# Binder substitutions against Skp1-like protein 14

The target is Skp1-like protein 14 from *Phtheirospermum japonicum*.

Target sequence: MSPEETEIPLQDVDGETLDTVVTYLNAHDVARDDENEKKKFDGEFLPGKPEMGVLFDVVLAANNLKIEGLMDLVSENFADRIKNKSVEWVTRAFDI

Starting binder: NPKNKEFHNLLFRFAFKAFSRLNGNADKKYQKKVGREYLKKAKKKKLTKEEAAKILLKILSKEFGKLSKSDERLFILLVGKFYEGLAISFKNQ

Predicted complex (target, then binder):
Amino acid sequence: MSPEETEIPLQDVDGETLDTVVTYLNAHDVARDDENEKKKFDGEFLPGKPEMGVLFDVVLAANNLKIEGLMDLVSENFADRIKNKSVEWVTRAFDI
Amino acid sequence: NPKNKEFHNLLFRFAFKAFSRLNGNADKKYQKKVGREYLKKAKKKKLTKEEAAKILLKILSKEFGKLSKSDERLFILLVGKFYEGLAISFKNQ
Repeated sequence: MSPEETEIPLQDVDGETLDTVVTYLNAHDVARDDENEKKKFDGEFLPGKPEMGVLFDVVLAANNLKIEGLMDLVSENFADRIKNKSVEWVTRAFDI
Repeated sequence: NPKNKEFHNLLFRFAFKAFSRLNGNADKKYQKKVGREYLKKAKKKKLTKEEAAKILLKILSKEFGKLSKSDERLFILLVGKFYEGLAISFKNQ
């Protein structure tokens, strides 16, 4: 049996991106129905990640894996990072 | 209105990058062409977040091919949130 036929989405995700996704899923699983604990985790999780390219990889993986909460979290993080920044900063940070 | 042009130029450049990550056929050689098309539409009327994202999706898809439905939804989400962040940044400058 070829493991590649049963694991295609995971084959396309690099190890750092997968670690980030798994960390998110585990934290939300541990929190269960505790919405305050989920909010605390979400507020702390992405602000410590410095590279926008990494966040792009995470949001692409979340979309492919249908993890709606992570998609929302990353997209909101992009908005938070660019407010009060110059055009030059945003251009450099997003490589645009 | 130079600030409106700057806003929509930066929004377009982000949208192009997001689209390119979703569609491997996007070719940077044509970025200026499709950017001018978008800026013409943004000059004609004040675009909401939703209108801008949908116009950008339409222009980019016409030039480079359609995204899947899930990728279109992600594109709209990302461009909309970028619009929100830029609006706050430009207001505070």

All structures here are computer models, and every outcome is calculated from them rather than measured.

## Trial 1: F82A

The starting binder is the first baseline. Its F82, in helix 4, rests against target I82, V90 and F94 and is replaced with alanine. The variant is predicted to bind more weakly and is set aside. Alanine only grazes target I82, so removing the ring probably leaves a hydrophobic hollow unfilled.

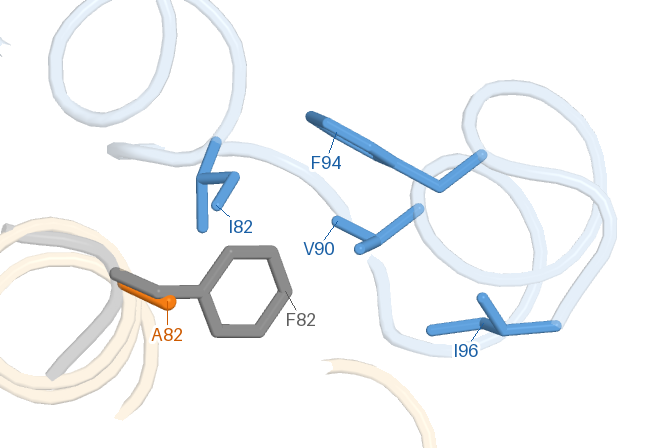
F82A beside target I82, V90, F94 and I96, with the old side chain gray, the new one orange and target residues blue. In every panel, a dashed line is a polar contact in that particular model; some don't hold up in repeat predictions, and the text doesn't count them.

## Trial 2: K81E

Binder K81, in helix 4, lies against target S75 and E76 and forms a salt bridge with the latter. With glutamate here, predicted binding is much weaker, and lysine stays. The new side chain touches the same residues but loses the bridge. It likely replaces attraction with repulsion, next to a target glutamate that already has binder E84 close by.

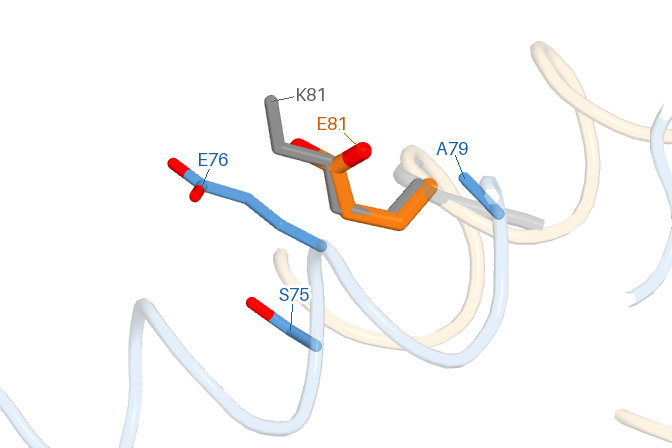
K81E with target S75, E76 and A79.

## Trial 3: L77G

Binder L77, in helix 4, contacts target M71 and S75. Changing it to glycine is predicted to be deleterious, so the baseline stands. Glycine makes no consistent target contact, although binder S70 gains a hydrogen bond to target N63. Lost packing is the likely cost, and glycine may also loosen the helix.

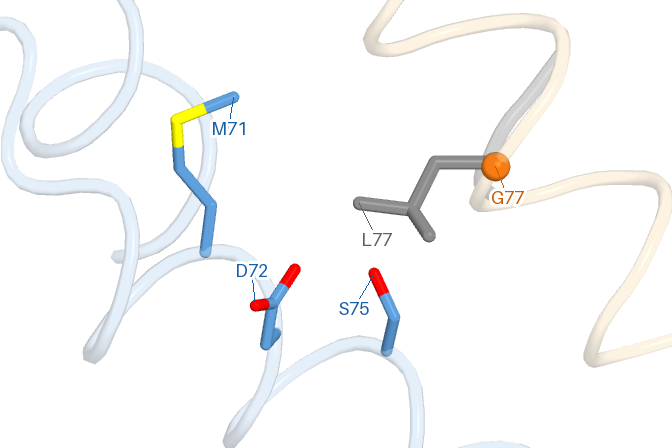
L77G with target M71, D72 and S75.

## Trial 4: L74H

Histidine replaces binder L74, a helix 4 residue nestled against target N63 and M71. Predicted affinity is far lower, and the substitution is dropped. The model cannot place this binder reliably, so there are no new contacts to interpret. One possibility is that a rigid, polar ring fits poorly in a space that suits leucine.

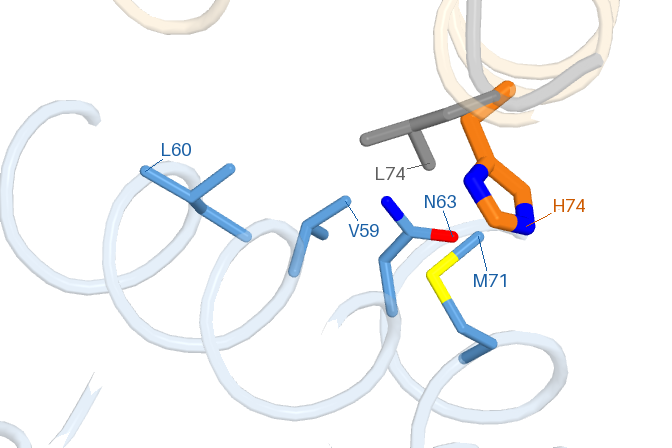
L74H with target V59, L60, N63 and M71.

## Trial 5: R73F

Binder R73, in helix 4, forms a salt bridge with target E68. The phenylalanine variant is predicted to bind more weakly and is not kept. The ring contacts target M71 instead, and the bond from binder S70 to target N63 appears again. A charged, flexible side chain seems better suited to this acidic neighbourhood than an aromatic one.

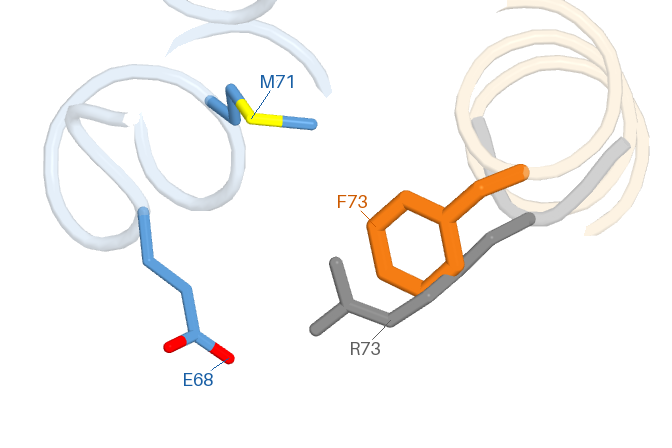
R73F with target E68 and M71.

## Trial 6: F14R

Binder F14, in helix 1, sits among three target phenylalanines, F56, F78 and F94. Arginine in its place gives weaker predicted binding, leaving the baseline unchanged.

Arginine keeps F94 and reaches target I82, but loses the other two rings. Nearby, binder L10 and R13 pick up target T91, while binder E6 loses target V87 and binder L10 loses target V87 and I96. A charge probably sits badly in the aromatic cluster and disturbs the seating of the helix.

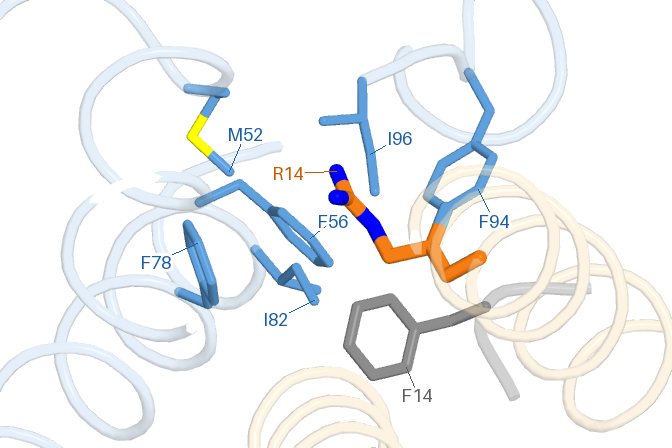
F14R with target M52, F56, F78, I82, F94 and I96.

## Trial 7: R13I

Binder R13, in helix 1, lies against target I96 and hydrogen-bonds to its backbone. Substituting isoleucine is predicted to be strongly deleterious, and arginine is retained.

Isoleucine still touches I96, without the hydrogen bond. Binder K17 loses its salt bridge to target D95 and its packing with target I96, and binder L10 loses target V87. New contacts from binder S89 and Q93 do not compensate. The acidic end of the target chain may favor a long, positive neighbour over a short, nonpolar one.

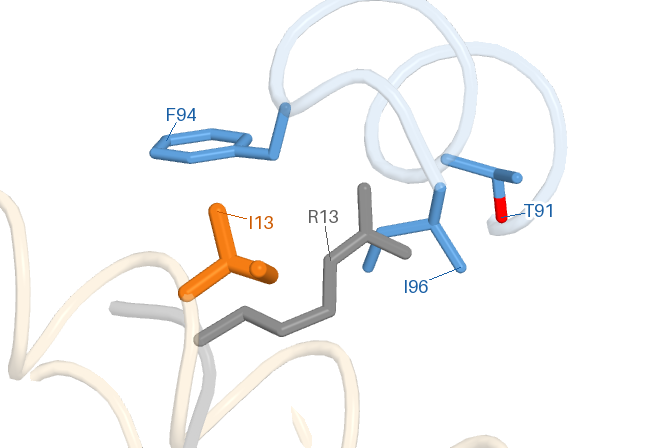
R13I with target T91, F94 and I96.

## Trial 8: L77Y

Binder L77, which touches target M71 and S75, now becomes tyrosine. Predicted affinity is lower, so leucine remains. Tyrosine keeps S75 and hydrogen-bonds to target D72, but gives up M71. Binder R21 and S70 also gain hydrogen bonds, while binder R73 loses its salt bridge. The added polar contacts apparently cannot replace leucine's fit against the methionine.

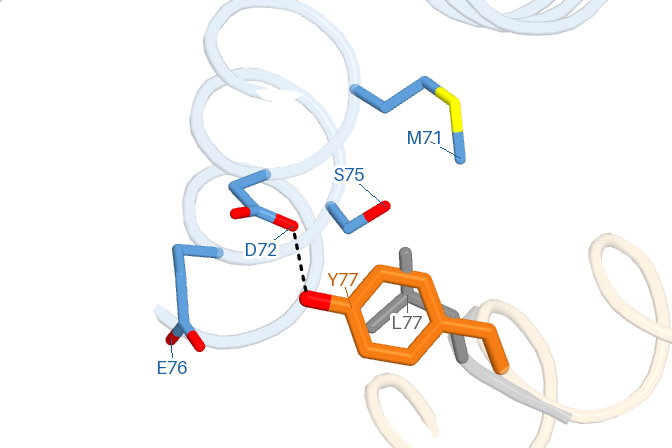
L77Y with target M71, D72, S75 and E76.

## Trial 9: K3E

Binder K3 lies in the N-terminal loop and has no regular contact with the target. With glutamate here, the binder is predicted to bind more tightly, and K3E becomes the baseline.

Glutamate makes no regular target contact either. Elsewhere, binder S89 gains a backbone-to-backbone hydrogen bond with target K83, and binder R73 loses its bridge to target E68. These distant shifts do not clearly explain the gain. A negative charge near the start of helix 1 could stabilize that helix, but this is conjecture.

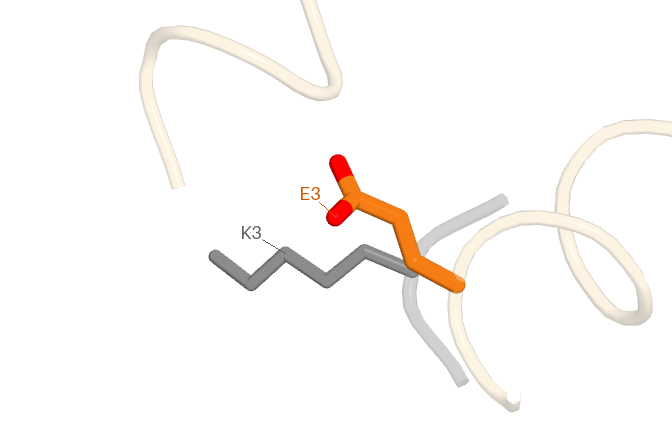
K3E, with no target residue near enough to be drawn.

## Trial 10: P2S

Serine replaces binder P2, a residue in the same loop that also stays clear of the target. The substitution is predicted to be neutral, and the K3E baseline stands. Serine forms no lasting contact, suggesting that the interface depends little on this side chain.

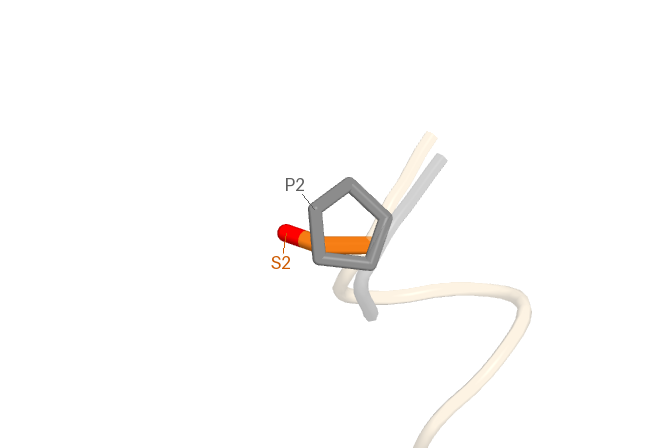
P2S, with no target residue within drawing range.

## Trial 11: R21G

Binder R21, in helix 1, lies along target F56 and L60 and forms a salt bridge with target D57. The glycine variant is predicted to bind much more weakly and is discarded.

Glycine only brushes F56 and L60. Binder F14 also loses target F56 and F78, and binder K17 trades target F56 for F94. Arginine probably does two jobs, covering hydrophobic surface with its stem and pairing charges with its tip. Glycine does neither and may destabilize the helix.

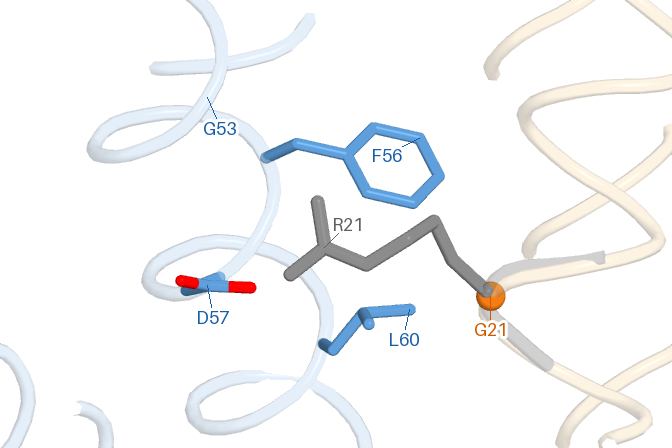
R21G with target G53, F56, D57 and L60.

## Trial 12: S89M

Binder S89, late in helix 4, touches target K83 and hydrogen-bonds to the backbone of both K83 and K85. It is changed to methionine. Predicted binding is stronger, and the baseline now carries K3E and S89M.

Methionine gives up those hydrogen bonds but spreads across target I82, K83, K85, S86 and V87. Binder R73 regains its salt bridge, while binder F82 loses target V90. The likely benefit is that a long, flexible, nonpolar side chain covers a helix end and loop that serine is too small to span.

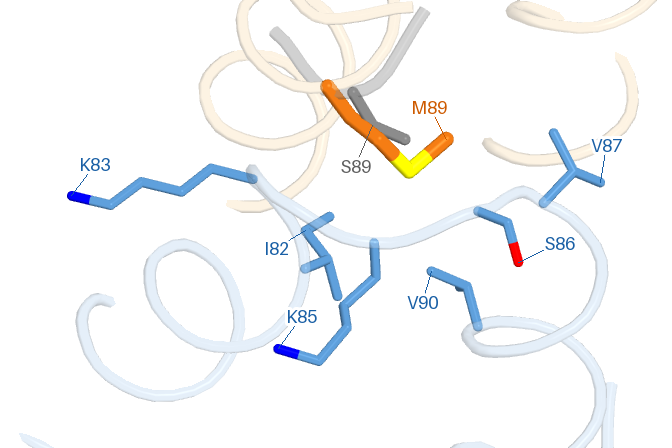
S89M with target I82, K83, K85, S86, V87 and V90.

## Trial 13: L77I

Binder L77, still against target M71 and S75, is exchanged for its isomer isoleucine. The substitution is predicted to be deleterious and is not adopted. Isoleucine only skims both residues, and binder L74 shifts from target M71 to L60. Gains at binder S70 and F82 do not offset this. Since size is unchanged, shape probably matters: isoleucine branches closer to the backbone and presents its bulk differently.

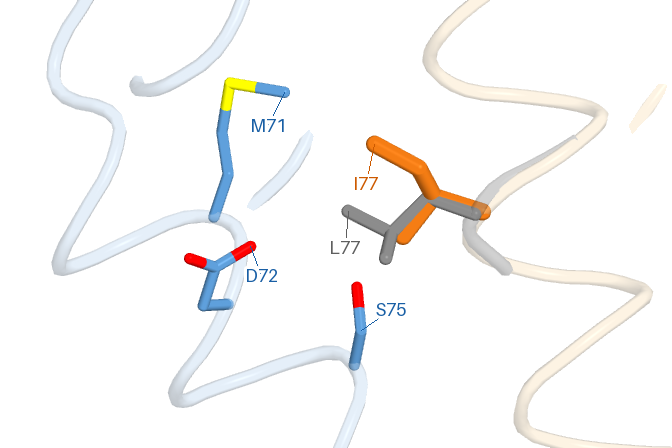
L77I with target M71, D72 and S75.

## Trial 14: G85I

Binder G85, in helix 4, makes only glancing contact with target A79, I82 and K83. With isoleucine here, predicted affinity is much lower, so glycine stays.

Isoleucine does press against A79 and I82, and binder S70, L74 and F82 each gain a contact. However, binder L10, F14 and L74 lose target V90, F78 and M71, respectively. The added bulk likely acts as a wedge, disturbing both binding helices where glycine allows a close approach.

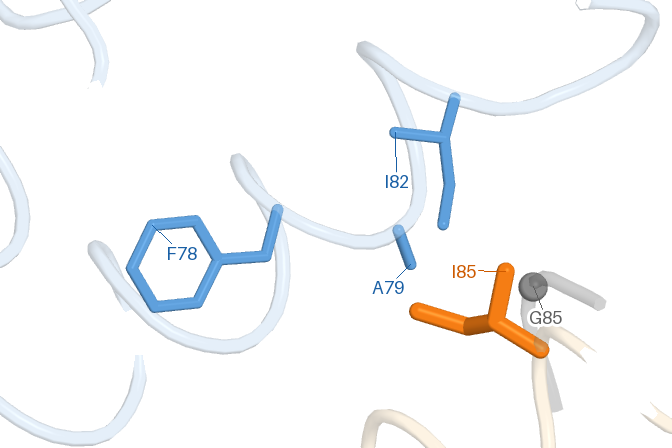
G85I with target F78, A79 and I82.

## Trial 15: L77V

Valine replaces binder L77 at its site against target M71 and S75. Predicted binding is far weaker, and the baseline holds. Valine loses M71 and scarcely reaches S75, although binder F82 recovers target V90. Smaller, larger and differently branched replacements all weaken the M71 contact, which points to leucine's particular reach and shape. The contacts alone do not explain why valine's penalty is so large.

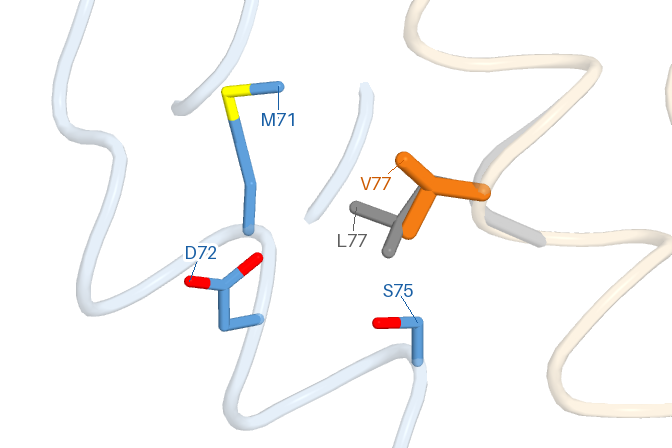
L77V with target M71, D72 and S75.

## Trial 16: R13K

Binder R13, which touches target I96 and bonds to its backbone, becomes lysine. Predicted affinity is about the same, and the baseline keeps arginine. Lysine preserves the packing but not the hydrogen bond. Isoleucine lost that bond too, on the starting binder, and fared far worse, so length and positive charge probably matter more than the bond itself.

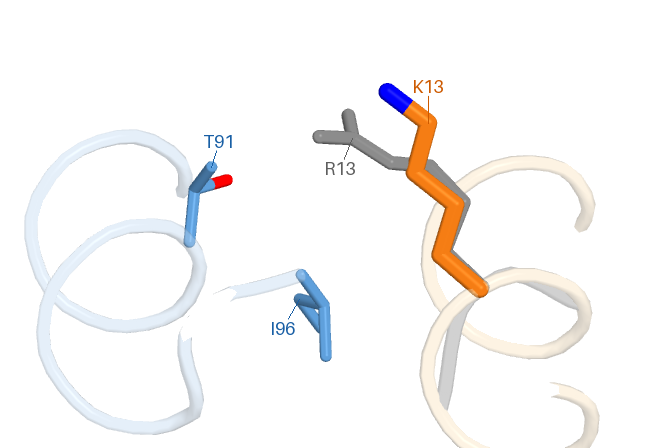
R13K with target T91 and I96.

## Trial 17: E6S

Binder E6, early in helix 1, rests against target V87. Shortening it to serine is predicted to be neutral, and the baseline is unchanged. Serine hardly reaches V87, suggesting that this peripheral contact contributes little.

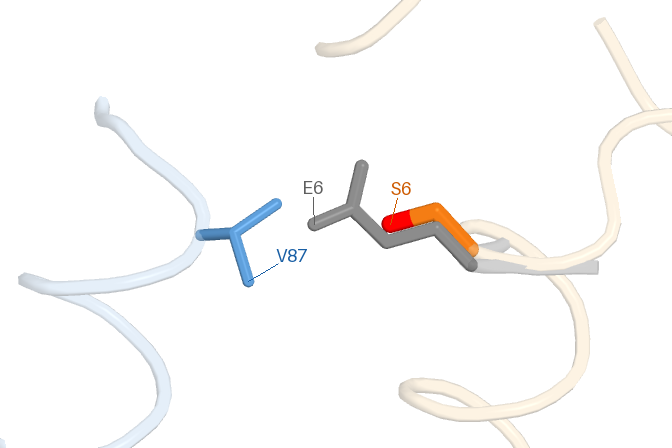
E6S with target V87.

## The final design and what the target favors

The best design carries K3E and S89M. It has a confidently modelled interface and is predicted to bind much more tightly than the starting binder.

Final binder: NPENKEFHNLLFRFAFKAFSRLNGNADKKYQKKVGREYLKKAKKKKLTKEEAAKILLKILSKEFGKLSKSDERLFILLVGKFYEGLAIMFKNQ

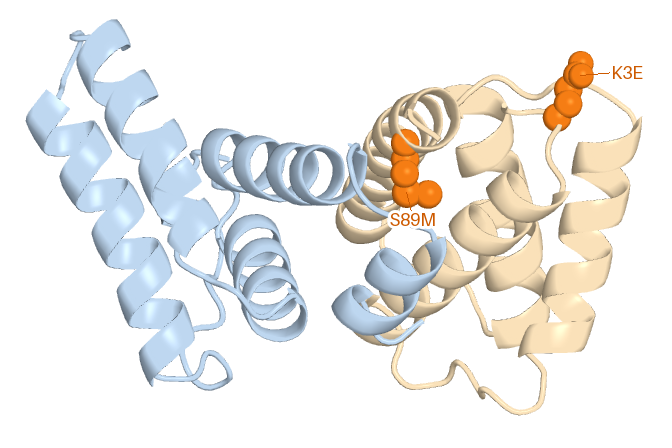
The final complex, with the target pale blue, the binder pale orange and the substituted side chains as orange spheres.

The predictions favor a hydrophobic core built from binder helices 1 and 4. Binder F14 suits the cluster of target F56, F78 and F94, and binder F82 supplies bulk against target I82 and F94. Leucine is favored at binder 74 and 77, beside target M71, and methionine at binder 89, across the target stretch from I82 to V87. Binder L10 and L78 also line this core but were not varied.

Around the core, the predictions favor long, positive binder side chains facing acidic target sites: R21 at D57, R73 at E68, K81 near E76, and arginine or lysine at position 13 beside the chain's end. Individual salt bridges come and go between models, and the one from K81 is absent in the final design, so charge matching seems a better guide than any single bond. Away from the target, glutamate is favored over lysine at binder 3, while binder 2 and 6 tolerate serine.

The predictions argue against charge in the aromatic cluster, an acid facing target E76, histidine at binder 74, and trimming binder R21 or F82. They also disfavor any of the tested replacements for binder L77, and bulk at binder G85, where a new local contact comes at the expense of packing elsewhere.